Side-chain changes in a minibinder against a bacterial TPR protein

The target was a bacterial protein, or possibly one domain of it, from the tetratricopeptide repeat (TPR) family, whose members are built from stacked pairs of helices. Its binding site was largely helical, with aliphatic and aromatic side chains lying among charged ones.

Target sequence: MNGELYLKKGLLQLNKKLYTEAVESLNKVIELDDNLADVVSAKCILGEYYFIHQNYKKAKEFLSWICDMQDKLEREFDDLLSDEIDTASVLTELIEKYQL

Starting binder, 94 residues: SSILELLIEITEEAIEKAKELYVILDNSGNDSDEAKKTKEFIITTHAGLLKQLVILKNAIATGAPPDEVEDILRKTINLLKNVASIKKKVAKVS

Computed backbone of the complex, before any changes:
């Protein structure tokens, strides 16, 4: 199963609230690293998931990686990943501003 | 302090930011279709933030269960992302 299929699986599992399984599937997307846009999507989803569940250390780990990659992602994908970049920027700023 | 109390503070700041961005764009004199669409987006986002502030305060008052809090967080994050997008658009046209 390639990274795209694990991403689709992880999204379905989140929709069914199968959180343990979804986290496993999304980490497989990152581990396989066969498509940069899918890795960004997986890290964004995991970062937001950890933020909502108040694990700010893990949230920042995933989301700050996206912030660090922003210039490259905009060059390679134009505005296709703008939602992921905006999510990462907003949540990372909140974590830092309020010392979460 | 709960995440809901933090989100109230953040939402109040976003409400004021949306109002500031509208005034900046209105004072710019830009009457392009892009500027008009951005003004509409600001109005919609501001209305959403006001509604979300009420939802947040009610969630605290009623002791909303964890799955309801999760949904409120997601909606609040989406509204904050809208404000970030508006800020970029206003900087571009003003």
């Amino acid at each position: 199963m390639n990274g795209e299929l694990y991403l689709k699986k992880g999204l379905l599992q989140l929709n069914k609230k199968l959180y343990t399984e979804a986290v496993e599937s999304l980490n497989k997307v990152i581990e396989l690293d066969d498509n940069l846009a899918d890795v960004v999507s997986a890290k964004c989803i995991l970062g937001e998931y950890y933020f909502i569940h108040q694990n700010y250390k893990k949230a920042k780990e995933f989301l700050s990686w996206i912030c660090d990659m922003q210039d490259k992602l905009e060059r390679e994908f134009d505005d296709l990943l703008s939602d992921e970049i905006d999510t990462a920027s907003v949540l990372t700023e909140l974590i830092e501003k309020y010392q979460l | 302090s709960s995440i809901l109390e933090l989100l109230i503070e953040i939402t109040e700041e976003a409400i004021e930011k949306a109002k500031e961005l509208y005034v900046i764009l209105d004072n710019s004199g830009n009457d392009s279709d892009e500027a008009k669409k951005t003004k509409e987006f600001i109005i919609t986002t501001h209305a959403g933030l006001l509604k979300q502030l009420v939802i947040l305060k009610n969630a605290i008052a009623t002791g909303a269960p964890p799955d309801e809090v999760e949904d409120i967080l997601r909606k609040t994050i989406n509204l904050l992302k809208n404000v970030a997008s508006i800020k970029k658009k206003v900087a571009k046209v003003s």

At the start, the binder met the site with its first and third helices. The first lay against the target's Leu94, Lys97, Tyr98 and Leu100. The third covered the target's hydrophobic Phe51, Ile52, Val90 and Leu91 and reached its polar Asp83, Asp86 and Thr87.

All structures and effects on binding described here were computed by a predictive model, and none was measured at the bench. Each step made one mutation in the baseline, meaning the best design up to that point, and only a mutation that improved on the baseline was carried forward.

1. Glutamine in place of Lys81, on the binder's third helix, came out far behind in the prediction. The lysine had formed a salt bridge with the target's Asp83, and had both packed against Thr87 and hydrogen-bonded to it. With glutamine, the binder could not be placed reliably on the target. Losing the charge while keeping a sizeable polar group may have been costly, but there was no dependable structure to confirm this.

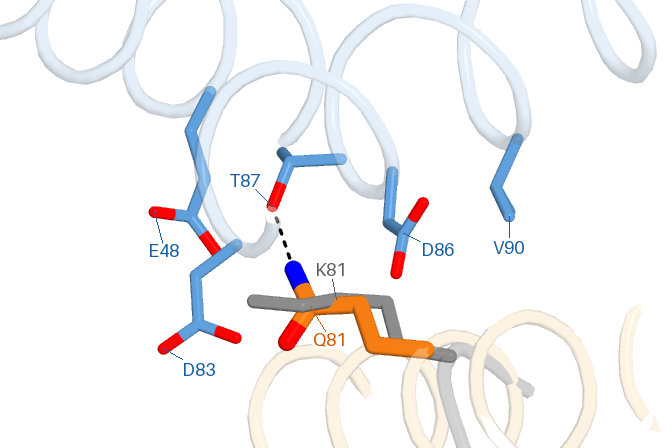
Glutamine in place of binder Lys81, with the old side chain in gray, the new one in orange, and the target's Glu48, Asp83, Asp86, Thr87 and Val90 in blue. Throughout, dashed lines are the polar contacts of just the one model drawn; the text follows the consensus of the predictions, so the two can differ.

2. With tyrosine in place of Ile77, also on the third helix, computed binding went down sharply. Isoleucine had rested against the target's Phe51 and Leu91, a natural pairing of nonpolar surfaces. The variant yielded no trustworthy arrangement of the two proteins, so it could only be inferred that a long ring tipped with a hydroxyl fitted this space poorly.

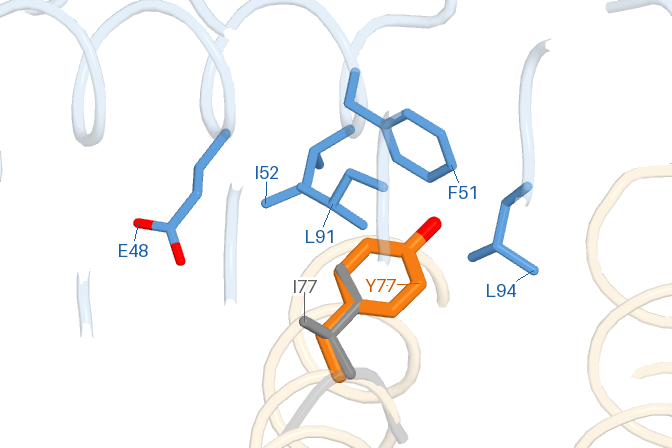
Tyrosine in place of binder Ile77, among the target's Glu48, Phe51, Ile52, Leu91 and Leu94.

3. Asparagine in place of the binder's Arg74 left the design far behind in the prediction. Arginine had reached from the third helix to lie against the target's Ile52, whereas asparagine only grazed Ile52 and Glu48. A new contact between the binder's Leu73 and the target's Phe51 did not compensate. The short amide probably lacked the reach to cover Ile52, and it offered no positive charge to the nearby glutamate.

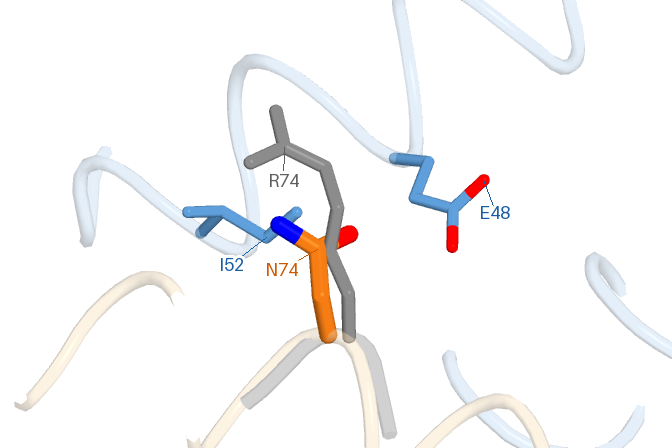
Asparagine in place of binder Arg74, beside the target's Glu48 and Ile52.

4. Computed binding went down with valine in place of Glu70, a turn earlier on the same helix. Both side chains packed against the target's Ile52, so the contacts did not explain the loss. Valine is less comfortable in a helix, and its side chain cannot hydrogen-bond to polar neighbors such as the target's Tyr19 and His53. Either property may have mattered.

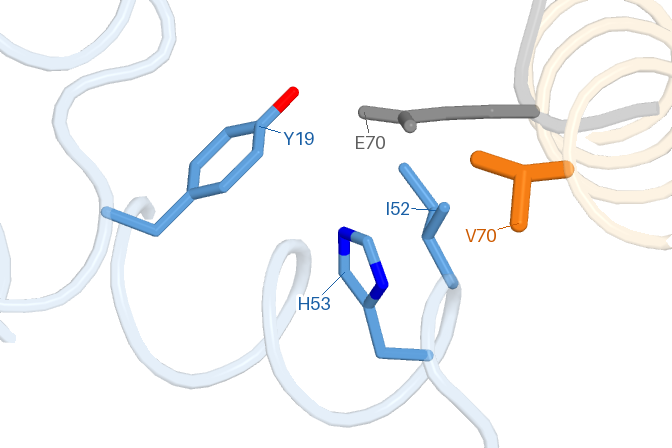
Valine in place of binder Glu70, near the target's Tyr19, Ile52 and His53.

5. Tryptophan in place of the binder's Ile77 fell far behind in the prediction, leaving the starting design as the baseline. Where isoleucine had fitted against the target's Phe51 and Leu91, tryptophan gave no credible model of the complex. Taken with step 2, this suggested that hydrophobic character was not enough here and that a large aromatic ring was too much for the space.

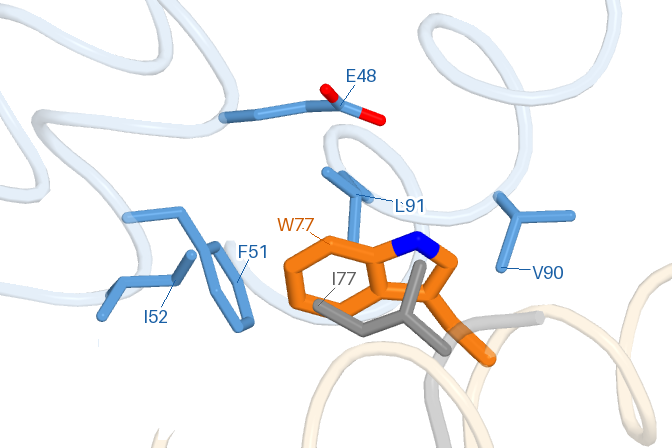
Tryptophan in place of binder Ile77, with the target's Glu48, Phe51, Ile52, Val90 and Leu91.

6. Alanine in place of the binder's Lys81 came out ahead in the prediction and became the baseline. The lysine's links to the target's Asp83 and Thr87 gave way to a methyl group resting against Asp86. Elsewhere, the binder's Ile3 settled onto the target's Phe51, Ile52 and Gln54, while binder Glu13 lost its hydrogen bond to Tyr98 and binder Leu80 lost its contact with Val90. The salt bridge at position 81 was evidently dispensable. Since glutamine had also removed the charge and fared badly, the gain probably came from alanine's small size, which may have let the binder seat itself differently.

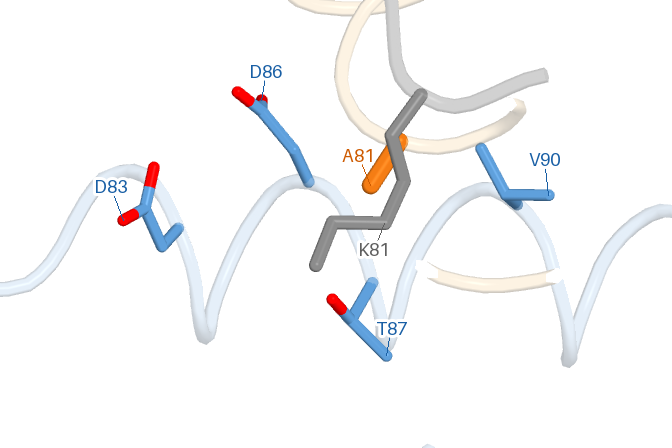
Alanine in place of binder Lys81, facing the target's Asp83, Asp86, Thr87 and Val90.

7. With proline in place of Ile10, on the binder's first helix, computed binding went up, and the mutation joined Ala81 in the baseline. Proline lay against the target's Leu94 and Tyr98, as isoleucine had. The binder's Glu9 gained a hydrogen bond to Tyr98, and its Leu80 regained contact with Val90. Proline usually disturbs a helix because it lacks a backbone amide hydrogen. Here its compact ring, or a small bend, may have improved the fit of other residues, an effect that should not be assumed for helices in general.

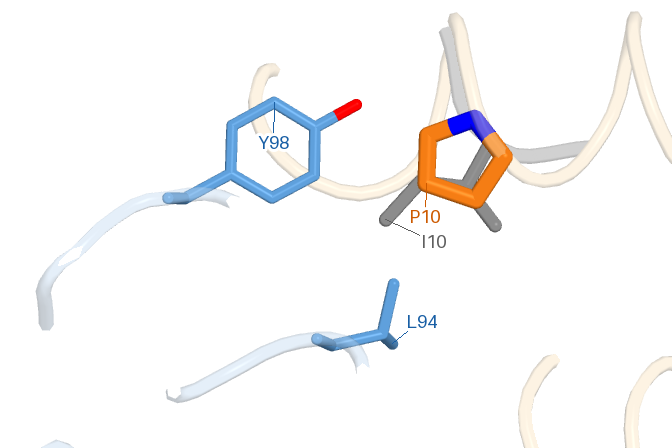
Proline in place of binder Ile10, against the target's Leu94 and Tyr98.

8. Leucine in place of Ile3, near the start of the first helix, came out about level in the prediction and was not kept. Leucine preserved the packing against the target's Phe51 and Ile52 but not against Gln54. A hydrogen bond that the baseline now made from its Glu70 to the target's His53 also disappeared. Either aliphatic side chain seemed able to cover the hydrophobic patch.

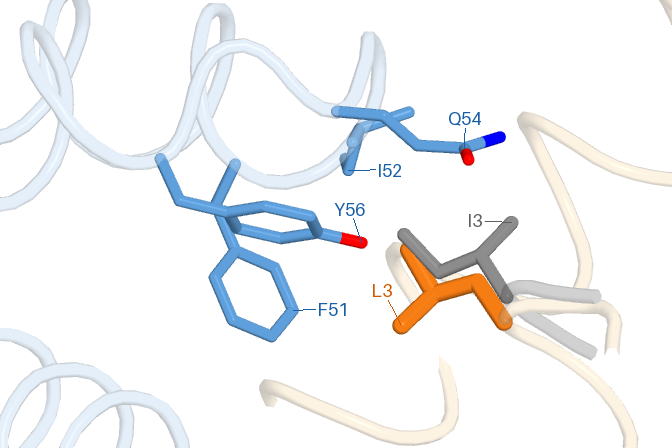
Leucine in place of binder Ile3, near the target's Phe51, Ile52, Gln54 and Tyr56.

9. Computed binding hardly moved with serine in place of Ala84, on the third helix, so alanine stayed. Serine retained alanine's contact with the target's Asp86 and added a hydrogen bond to it. A hydroxyl and a carboxylate both give up bonds to water when they pair, which may explain why the addition brought no net benefit.

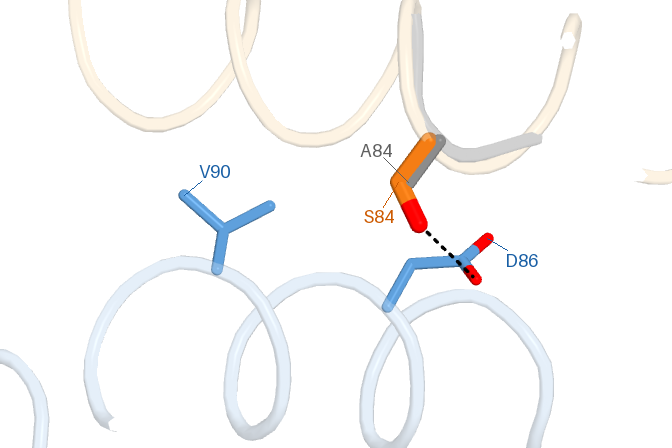
Serine in place of binder Ala84, beside the target's Asp86 and Val90.

10. Glutamine in place of Glu13, on the first helix, left computed binding about the same and was set aside. The salt bridge to the target's Lys97 became a hydrogen bond to the same residue. A neutral polar partner of similar length apparently served this lysine as well as a charged one.

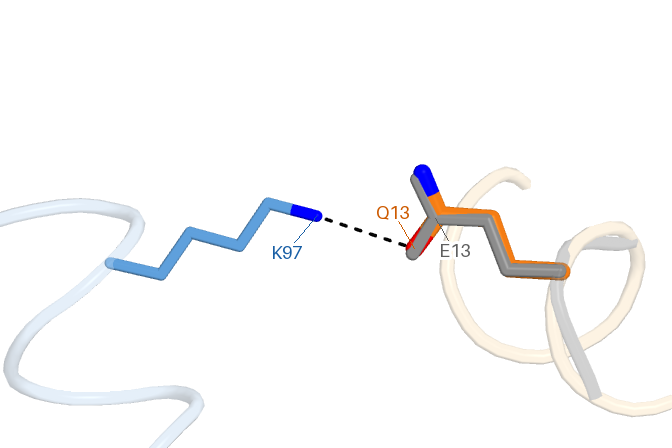
Glutamine in place of binder Glu13, opposite the target's Lys97.

11. Lysine in place of the binder's Ala84 finished roughly even in the prediction, and the baseline stood. Alanine had touched the target's Asp86. Lysine kept that contact, lay along Val90, hydrogen-bonded to Ser89 and formed a salt bridge with Glu93. The cost of ordering a long, flexible side chain and drawing its charge out of water may have cancelled these gains.

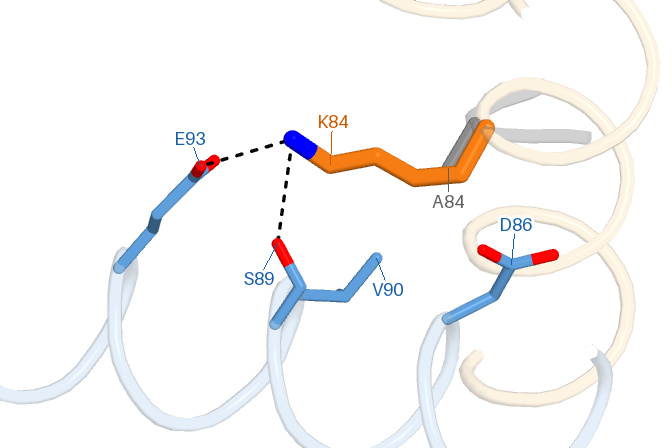
Lysine in place of binder Ala84, with the target's Asp86, Ser89, Val90 and Glu93.

12. Phenylalanine in place of Leu73, on the third helix, came out behind in the prediction and was dropped. Leucine had packed against the target's Ile52, and the ring extended this to Phe51 and Leu91. The contacts of the binder's first helix changed as well. Its Leu6 exchanged Leu100 for Phe51 and gained a backbone hydrogen bond to Tyr98, its Glu9 left Tyr98 for a salt bridge with Lys97, and its Pro10 came away from Tyr98. The larger side chain seemed to enlarge its own footprint at the expense of the neighboring helix's fit.

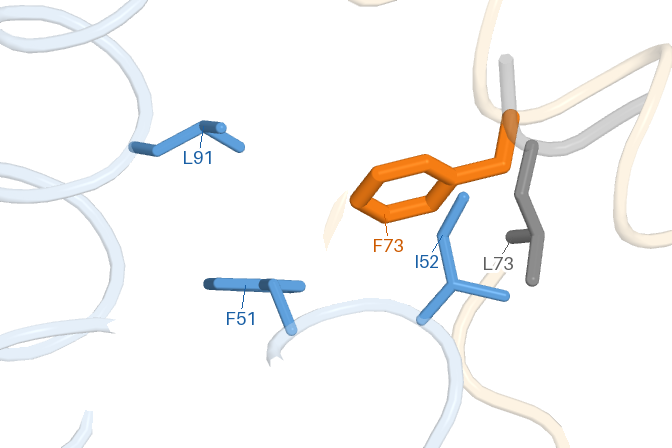
Phenylalanine in place of binder Leu73, among the target's Phe51, Ile52 and Leu91.

13. With lysine in place of Ser85, on the third helix, computed binding held steady and the mutation was not adopted. Serine had only brushed the target's Asp86, while lysine formed salt bridges with Asp83 and Asp86 and a hydrogen bond with Ser82. The charge suited this acidic stretch, but, as in step 11, competition from water probably limited its value.

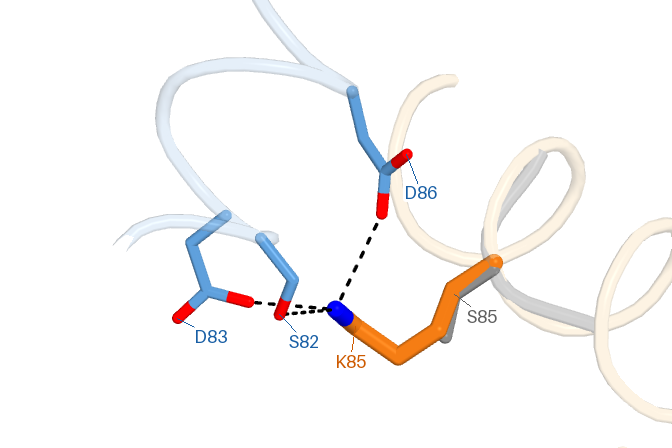
Lysine in place of binder Ser85, near the target's Ser82, Asp83 and Asp86.

14. Lysine in place of Glu20, farther along the first helix, made no appreciable difference to predicted binding, and glutamate remained. Neither side chain had a persistent partner on the target. Even a reversal of charge therefore appeared to matter little at this distance from the interface.

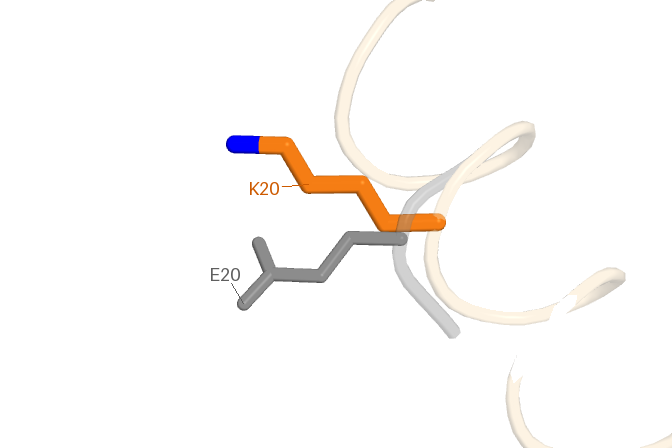
Lysine in place of binder Glu20, with no target residue near enough to be drawn.

15. Histidine in place of the binder's Ser85 roughly tied with the baseline in the prediction and did not replace it. Serine's glancing contact with the target's Asp86 became similarly faint contact with Ser82 and Asp86. The binder's Lys88 gained a salt bridge to the target's Glu74, while binder Glu70 lost its hydrogen bond to His53. With serine, lysine and histidine faring alike, position 85 seemed to have little influence.

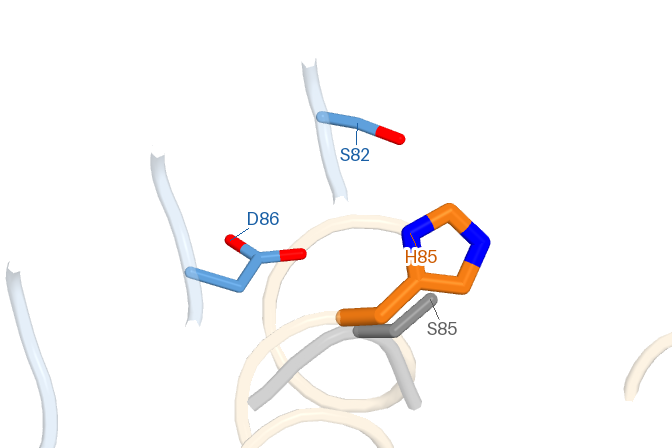
Histidine in place of binder Ser85, beside the target's Ser82 and Asp86.

16. Computed binding was essentially unchanged with leucine in place of Asp71, on the third helix, and the baseline kept its aspartate. That residue had formed a salt bridge with Lys17 in a loop of the target. Leucine made no lasting contact, and the bond from binder Glu70 to the target's His53 was lost too. Both polar links appeared to contribute little.

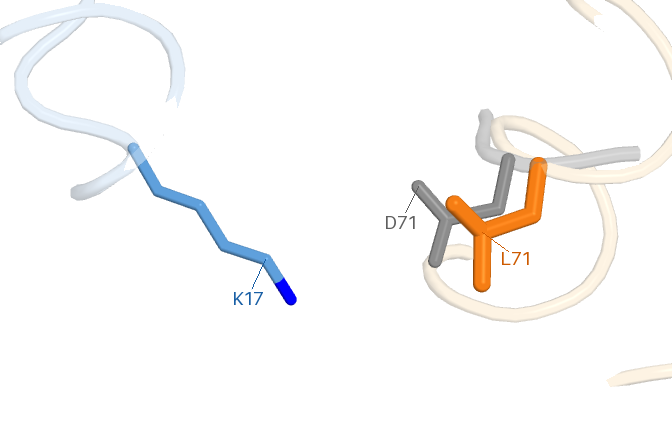
Leucine in place of binder Asp71, near the target's Lys17.

17. Tyrosine in place of Ile77, now in a binder carrying Pro10 and Ala81, sent computed binding steeply down and was discarded. In this baseline, isoleucine nestled among the target's Glu48, Phe51, Ile52 and Leu91. Tyrosine touched all of these, added Thr87 and hydrogen-bonded to Glu48. On the binder's first helix, Leu6 gained a backbone hydrogen bond to Tyr98 and Leu7 met Leu94, but Ile3 lost its hold on Phe51, Ile52 and Gln54. The ring probably forced a poorer seating of the whole binder, consistent with the outcomes of steps 2 and 5.

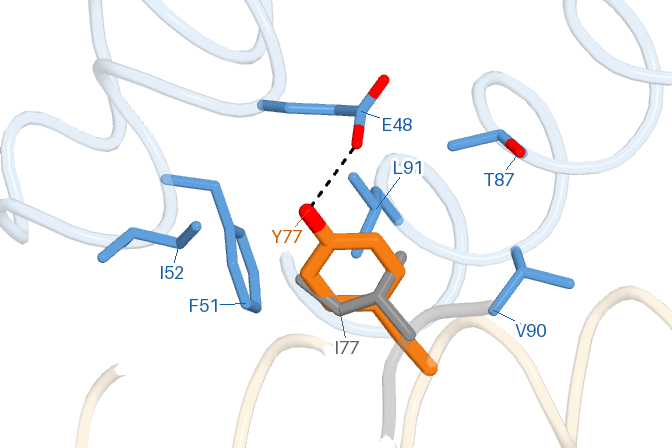
Tyrosine in place of binder Ile77, with the target's Glu48, Phe51, Ile52, Thr87, Val90 and Leu91.

18. Asparagine in place of the binder's Asp71 came out on a par with the baseline in the prediction and was not retained. The salt bridge to the target's Lys17 vanished with no stable contact to replace it, and binder Glu70 again lost its bond to His53. Because asparagine keeps aspartate's shape without its charge, the result supported the inference from step 16 that this ion pair was optional.

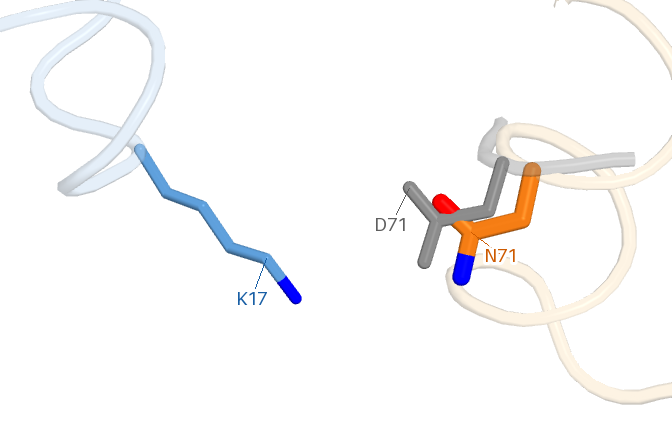
Asparagine in place of binder Asp71, near the target's Lys17.

The best design overall was the baseline reached in step 7, with alanine in place of Lys81 and proline in place of Ile10. It came out far ahead of the starting binder in the prediction, and its interface was modelled with confidence.

Final binder sequence: SSILELLIEPTEEAIEKAKELYVILDNSGNDSDEAKKTKEFIITTHAGLLKQLVILKNAIATGAPPDEVEDILRKTINLLANVASIKKKVAKVS

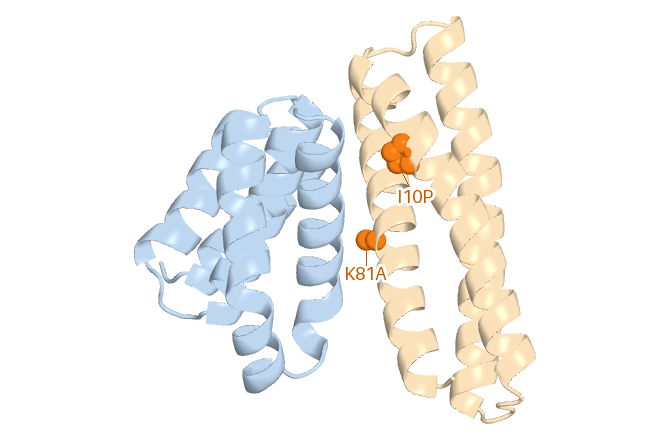
The whole final complex, with the target in pale blue, the binder in pale orange, and the binder's mutated Pro10 and Ala81 side chains as orange spheres.

The predictions favored a binder that covered the target's Phe51, Ile52 and Leu91 with medium-sized aliphatic side chains. Binder Ile77 and Leu73 appeared central, supported by isoleucine or leucine at position 3, while Leu80 covered the target's Val90. Beside this core, long charged residues were preferred to the shorter ones tried. In the final model, binder Arg74 and Glu70 both lay against Ile52, with the arginine paired to the target's Glu48 and the glutamate hydrogen-bonded to its Tyr19 and His53.

The predictions also favored a small alanine at binder position 81, next to the target's Asp86, and proline at position 10, against its Leu94 and Tyr98. The binder's Ser2, Leu6, Glu9, Asp67 and Lys88 made further contacts but, like Leu80, were never varied, so their importance was untested. Binder positions 13, 20, 71, 84 and 85 accepted every replacement tried, even where salt bridges were made or broken. The changes to avoid, as computed, were aromatic rings at 73 or 77, asparagine at 74, valine at 70 and glutamine at 81. On this target, predicted binding seemed to depend more on side chains sized to let both helices sit well than on additional contacts.